Engineer: A tyrosine in a loop is the only aromatic residue of this site, which otherwise offers strands rich in valine and isoleucine and a few charges. The target is an Asp23/Gls24 family envelope stress response protein: MNKGLINNNFGQVRISGEVIAMYAGLQAVECFGIVGMAAINMRDGLVRLLKRDSLSKGISVNIIDNKVSIDFHVIVSYGVSIMAVSDNLMTSVKYKVEKFSGMQVDKINVFVEGVRVID

The binder is a nanobody, which starts as: EVQLQASGGGLVQAGGSLRLSCAASGRTISTLNMAWFRQAPGKEREFVTAIWANRDKKSYTDSVKGRFTISRDNAKNTVYLEMNSLKPEDTAVYYCATKDIDGNWVSLRSEGYDYWGQGTQVTVSS

Predicted starting complex, target first:
Amino acid sequence: MNKGLINNNFGQVRISGEVIAMYAGLQAVECFGIVGMAAINMRDGLVRLLKRDSLSKGISVNIIDNKVSIDFHVIVSYGVSIMAVSDNLMTSVKYKVEKFSGMQVDKINVFVEGVRVID
Amino acid sequence: EVQLQASGGGLVQAGGSLRLSCAASGRTISTLNMAWFRQAPGKEREFVTAIWANRDKKSYTDSVKGRFTISRDNAKNTVYLEMNSLKPEDTAVYYCATKDIDGNWVSLRSEGYDYWGQGTQVTVSS
Repeated sequence: MNKGLINNNFGQVRISGEVIAMYAGLQAVECFGIVGMAAINMRDGLVRLLKRDSLSKGISVNIIDNKVSIDFHVIVSYGVSIMAVSDNLMTSVKYKVEKFSGMQVDKINVFVEGVRVID
Repeated sequence: EVQLQASGGGLVQAGGSLRLSCAASGRTISTLNMAWFRQAPGKEREFVTAIWANRDKKSYTDSVKGRFTISRDNAKNTVYLEMNSLKPEDTAVYYCATKDIDGNWVSLRSEGYDYWGQGTQVTVSS
């Protein structure tokens, strides 16, 4: 099942992939150049900007042997370097999720789904 | 209902230039987000560039930035893709596409577009 299991002297801590996805989403939207997360499997594949309480719908988390893999589907601002924004997102989220969860982040993929002009 | 016709492809040597055209009918092109995609043999269709409706704002994939220029001519109802400093990696069938909604969004995925032109082959020899 998609969860982390951490044992200690007192018992077991269970961390769901959904918790990791929401936390990762909250950290991602604070990154420069990220407008938000995208929902891409609605109806006919339309890109839709997700509200803050639904960020996990644009994020896939897989946990195997307490190693975390994260796929982000993002919408970026007009005029940013997609490569620079993606690199910053990967670096920042890896650090924060590892600190938050106590699990190693093994892989992060970033799918840039759209570009938004903000006039 | 929009109909798109892409043209202008051909064979060029590396370092050469080509200009592709995407002529539209059925709708005024200035009100449409217009995009170019390309598909190399054995690969998925990938985003190249787009121009936003009613604006001079443009987006380019990193591999073509500085070499390709998208523009529109409202009088001819046509979008152009000017390709300079062509590389063998640019070899592909090029498609123009549009979607009939939401002028402040450009999708980087082909699934985000409803209307497609026929492809035009660009071949860059080394």

Analyst: Numbering runs sequentially along each chain, with no antibody scheme. Every structure and outcome here comes from computer prediction, and none from a laboratory measurement.

Engineer: The binder's W105, in CDR3, lies against target V47, I75 and R116. Suppose someone swaps in W105V. Is that an upgrade for binding?

Analyst: Yes, a predicted upgrade, and it is kept. Valine retains only the contact with target R116, so contacts alone don't explain the gain. A beta-branched residue may suit this stretch, which pairs with the target's backbone.

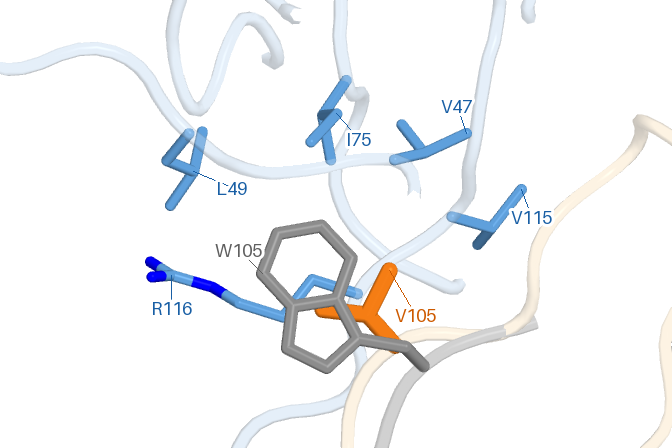
W105V beside target V47, I75 and R116, with the old side chain gray, the new one orange and target residues blue. These views use one predicted model apiece and draw its polar contacts as dashes; the description keeps to bonds found in a majority of the models.

Engineer: In CDR3, N104 touches target R116 and shares a backbone hydrogen bond with V117, while binder E111 grazes target D44 and G45. If N104I and E111P are added, does binding suffer?

Analyst: Yes, predicted binding suffers badly, and both are dropped. The mutant cannot be placed reliably on the target, so there are no contacts to interpret. Proline may distort the loop, but either change could be responsible.

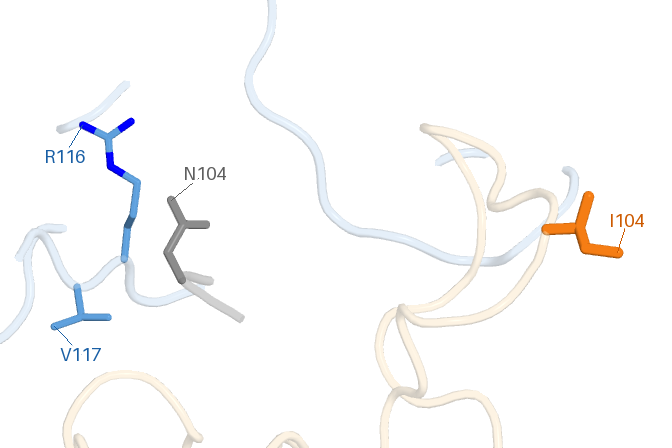
N104I, overlaid on the earlier design's pose, near target R116 and V117.

Engineer: The binder's V105 rests against target R116. What would you expect V105I to do to binding strength, if anything?

Analyst: Probably strengthen it, by the prediction, so isoleucine joins the best design so far. It too meets target R116. It keeps valine's branching and adds a carbon, which may fit the surface more snugly.

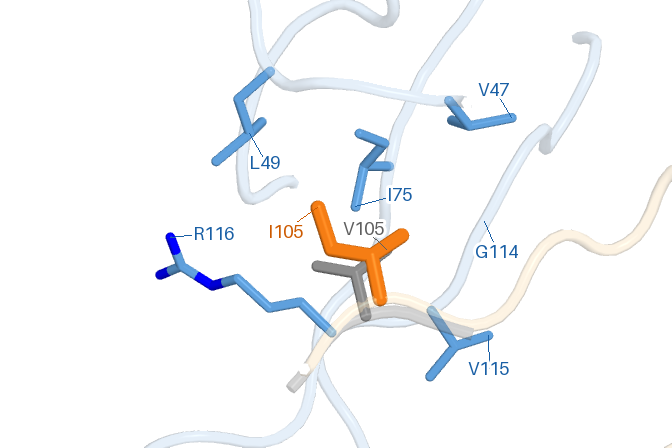
V105I with target V47, I75, G114 and R116.

Engineer: Binder E111 only brushes target G45. Would E111T be an upgrade?

Analyst: No, more of a wash in the prediction, and glutamate stays. Threonine makes the same faint contact, which suggests the negative charge contributes little here.

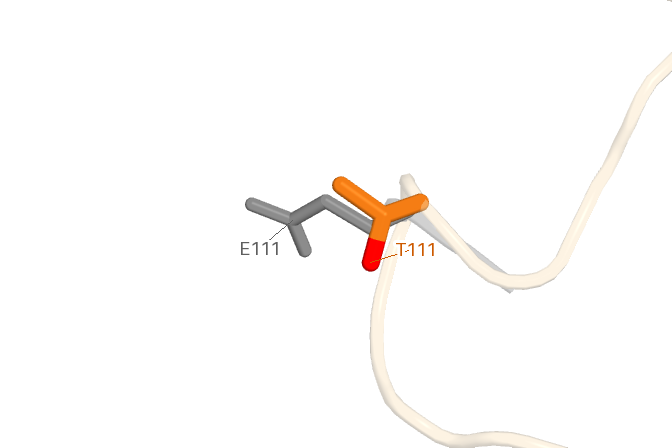
E111T, with no target residue close enough to be drawn.

Engineer: K57, in CDR2, lies along the target's tyrosine, Y78, and its V117. If K57L is made, does binding suffer?

Analyst: Yes, modelled binding suffers, so lysine stays. Leucine reaches the same residues, while binder N104 loses its contact with target R116. The cause is unclear, though a flexible chain with a charged tip may be better suited to a spot near the target's acidic end.

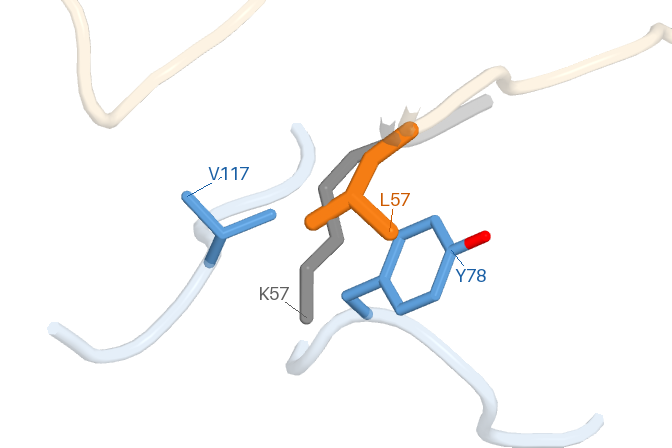
K57L next to target Y78 and V117.

Engineer: W52, in CDR2, covers target Y78, V115 and V117. R109, in CDR3, leans on target I40 and forms a salt bridge with E113. What should W52F with R109N do to binding?

Analyst: Weaken it greatly, the prediction says, and neither is kept. Phenylalanine touches only target V117. Asparagine hydrogen-bonds to target E113 but gives up the salt bridge and the reach to I40. Losing that charge pair is a plausible cost, though this mutant cannot separate the changes.

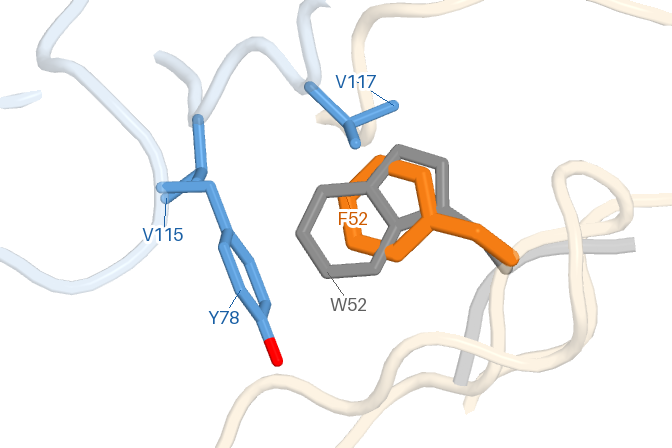
W52F with target Y78, V115 and V117.

Engineer: V106, in CDR3, bonds backbone to backbone with target V115. Suppose V106A goes in. Is that an upgrade?

Analyst: No, a predicted downgrade, and it is set aside. Alanine keeps the bond and touches target V117, but its neighbours shift. Binder W52 leaves target V115, and binder R55 and K57 leave V117, while binder N54, N104 and I105 gain contacts. The cost may lie in how this particular CDR2 resettles around a smaller side chain.

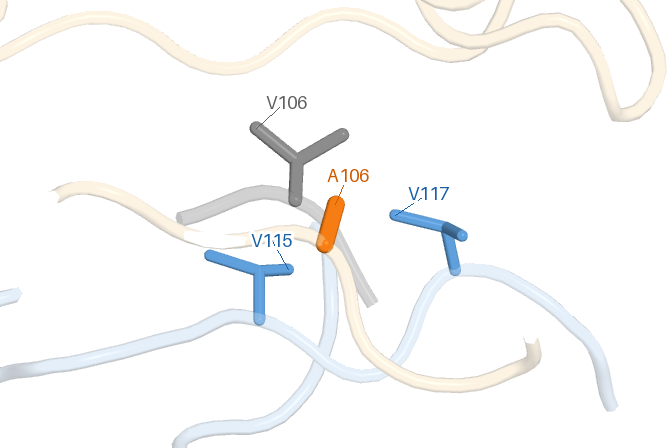
V106A beside target V115 and V117.

Engineer: Binder N104 has its side chain against target R116 and its backbone bonded to V117. Would binding suffer with N104G?

Analyst: Yes, it is expected to, so asparagine stays. The backbone bond survives and binder I105 picks up target G114, but glycine has no side chain to offer R116. It probably also loosens a segment that needs to hold its shape.

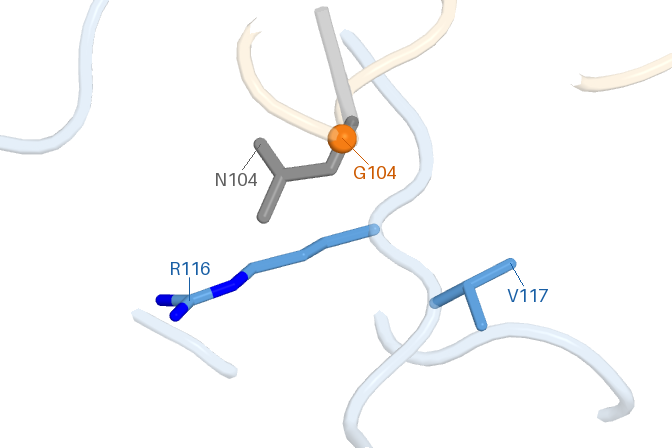
N104G with target R116 and V117.

Engineer: K99, in CDR3, hydrogen-bonds to the backbone of target D44 and rests on L46. What do you expect from K99W?

Analyst: Much weaker binding, as computed, and lysine stays. Tryptophan loses the hydrogen bond and only skims target L46, and binder N104 slips off target R116. A rigid ring apparently cannot replace a slender chain that delivers an amine to the target's backbone.

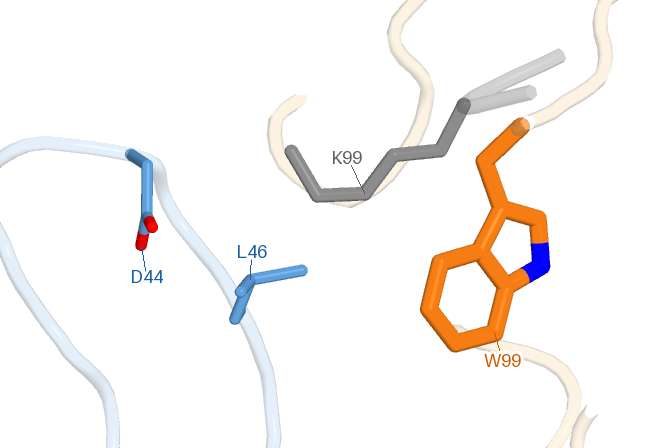
K99W near target D44 and L46.

Engineer: S107, in CDR3, is just within reach of target V47, E113 and G114. Would swapping in S107K be an upgrade?

Analyst: No, a modelled downgrade, so serine stays. Lysine settles against target V47 and binder I105 gains target G114, but binder K99 loses target L46. The longer chain may crowd the loop, and it forms no salt bridge with target E113 in return.

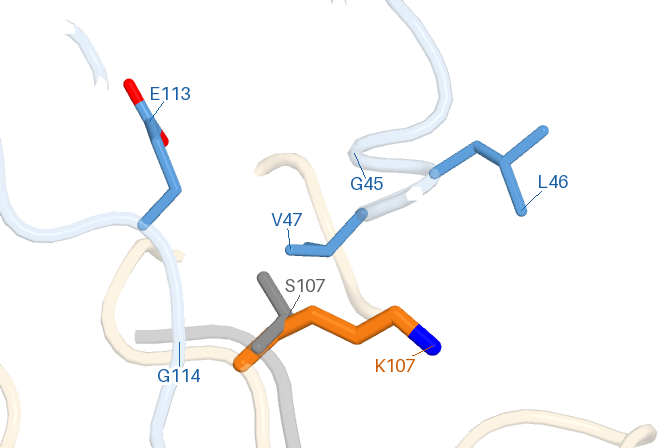
S107K among target L46, V47, E113 and G114.

Engineer: L108, in CDR3, lies across target V112 through V115, with a backbone bond to E113. If L108T is made, does binding suffer?

Analyst: Yes, severely in the prediction, and leucine stays. Threonine keeps the backbone bond, touches target G114 and hydrogen-bonds to the backbone of V112. However, the nonpolar contact with target V112 and V115 goes, as does binder K58's backbone bond to target Y78. A new polar bond seems poor compensation for leucine's hydrophobic cover.

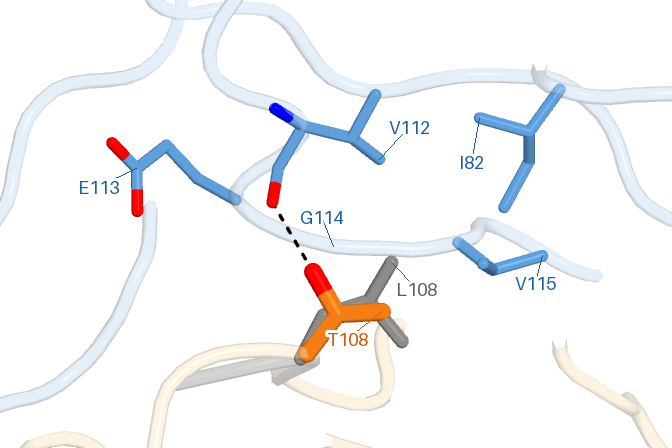
L108T with target I82 and V112 through V115.

Engineer: Binder N104 meets target R116 and V117, and binder R109 meets target I40 and E113. What would N104K with R109K do to binding, if anything?

Analyst: Probably weaken it, going by the prediction, so both are dropped. K104 keeps the backbone bond but leans on target V117 in place of R116. K109 keeps the salt bridge but loses target I40. Binder I101 and I105 gain contacts without making up the difference. Arginine may supply more than charge, or K104 may be repelled by target R116.

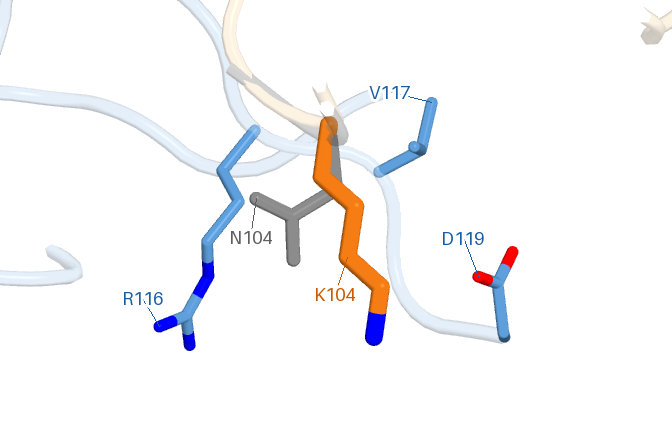
N104K near target R116, V117 and D119.

Engineer: Binder L108 spans target V112 through V115, and binder E111 grazes target G45. Suppose L108P and E111L go in together. An upgrade?

Analyst: No, a large predicted downgrade, with no trustworthy placement on the target. Neither is kept. Proline lacks an amide hydrogen and restricts the backbone, so it could break the pairing with target E113, although a contribution from E111L cannot be excluded.

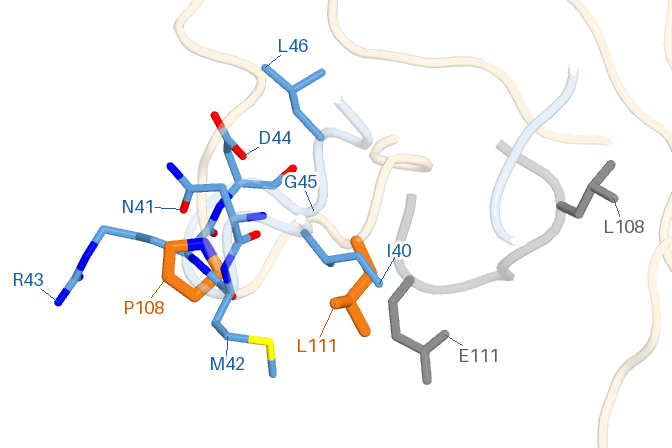
L108P and E111L, overlaid on the earlier design's pose, with target I40 through L46.

Engineer: Binder I105 sits against target R116. Would binding suffer with I105F?

Analyst: No, it is predicted to hold steady, and isoleucine remains in the best design so far. Phenylalanine spreads over target V47, I75, G114, V115 and R116. Binder D102 gains a salt bridge to target R116 and binder R109 adds contacts, but binder R55, K99 and N104 lose some. The gains and losses may cancel.

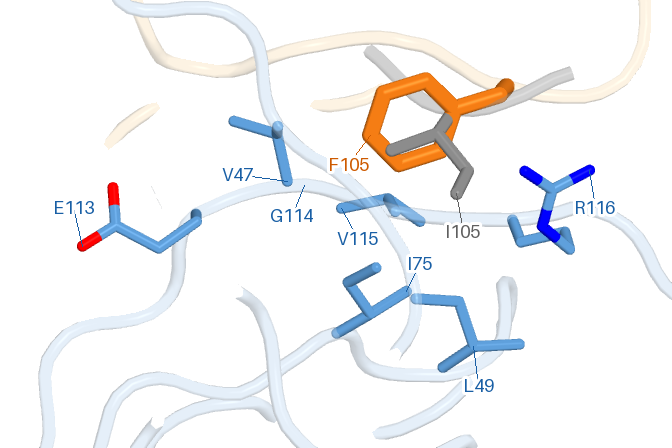
I105F among target V47, I75, G114, V115 and R116.

Engineer: Binder W52 has its rings against target Y78, V115 and V117. What would you expect W52G to do?

Analyst: Strengthen binding, according to the prediction, and it is carried forward. Glycine hardly reaches target V117, but binder S59 now meets target V115, and framework residue D62 touches target S81 and bonds to the backbone of I82. Binder R55, K58 and N104 lose contacts. Removing the bulky rings may let the nanobody settle toward the target's S81 and I82.

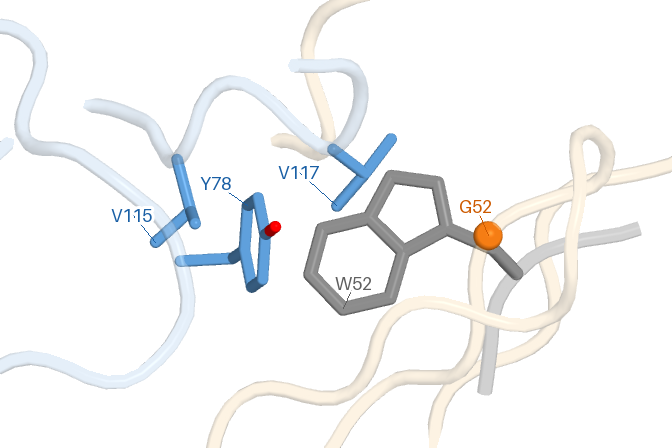
W52G beside target Y78, V115 and V117.

Engineer: N33, in CDR1, brushes target V117, and binder E111 brushes target D44 and G45. Is N33G with E111Y an upgrade?

Analyst: No, a steep downgrade as modelled, and both are dropped. No dependable complex emerges, and such faint original contacts don't explain why. Glycine might destabilize the binder's loops, or tyrosine might be too bulky for its place.

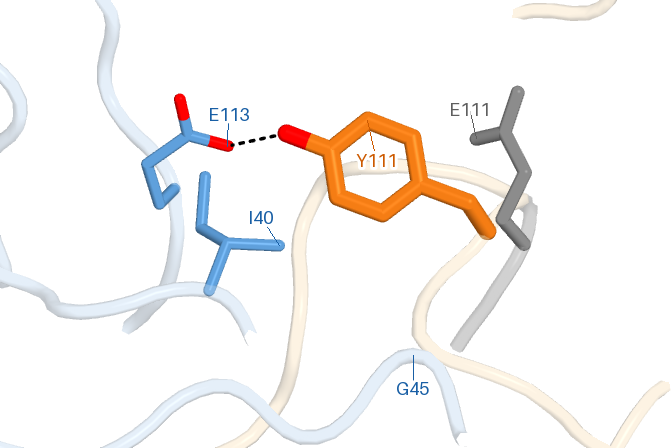
E111Y, overlaid on the earlier design's pose, near target I40, G45 and E113.

Engineer: S59, in CDR2, touches target V115. Binder V106 bonds to that residue's backbone and now touches target V117. If S59F and V106A are made together, does binding suffer?

Analyst: No, predicted binding actually improves, and both are kept. Phenylalanine nestles among target V76, Y78, V80, I82 and V115, while alanine keeps only the backbone bond. Filling that hydrophobic patch is an appealing explanation, since V106A alone was unfavorable. But that was with W52 present, so the credit cannot be assigned to either change.

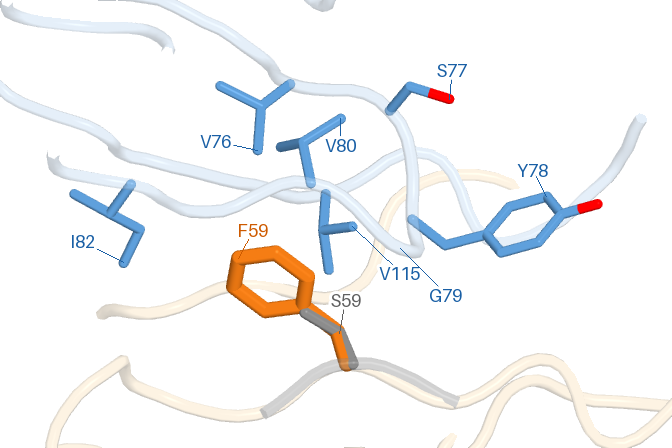
S59F among target V76, Y78, V80, I82 and V115.

Engineer: Which design comes out best overall?

Analyst: The one carrying W52G, S59F, W105I and V106A. Its predicted binding is far better than the starting design's, and its interface is modelled with confidence. Its sequence is: EVQLQASGGGLVQAGGSLRLSCAASGRTISTLNMAWFRQAPGKEREFVTAIGANRDKKFYTDSVKGRFTISRDNAKNTVYLEMNSLKPEDTAVYYCATKDIDGNIASLRSEGYDYWGQGTQVTVSS

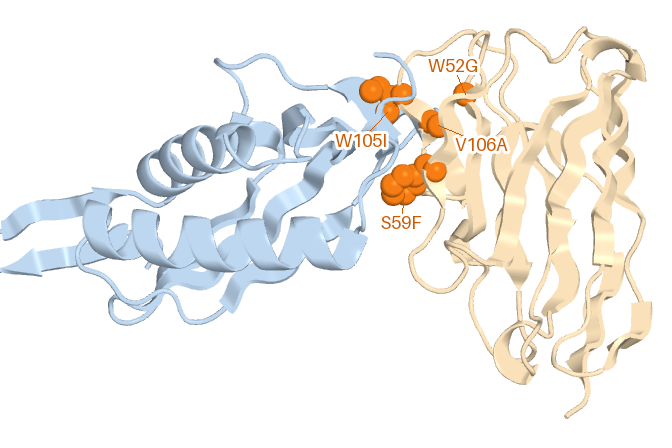
The whole final complex, with the target pale blue, the binder pale orange and the side chains that differ from the start as orange spheres.

Engineer: What does this target want from a binder?

Analyst: The predictions favor a CDR3 that pairs backbone to backbone with the target, through binder positions 104, 106 and 108 opposite target V117, V115 and E113. Along that stretch they favor asparagine at 104, leucine at 108 to cover the strand, and isoleucine at 105, where phenylalanine does about as well. Long, positive side chains flank it: binder K99 reaches the backbone of target D44, and binder R109 pairs with target E113, though R109 is never changed on its own.

Around target Y78, the favored arrangement has lysine at binder position 57, glycine at 52, and phenylalanine at 59 in the hydrophobic patch, together with alanine at 106. The polar framework residues D62 and K65 add hydrogen bonds to the target's backbone between G79 and M83.

The predictions argue against a small polar residue at binder position 108, a bulky ring at 99, glycine at 104, leucine at 57 and lysine at 107. Proline in CDR3 also looks risky, although it appears only alongside other changes.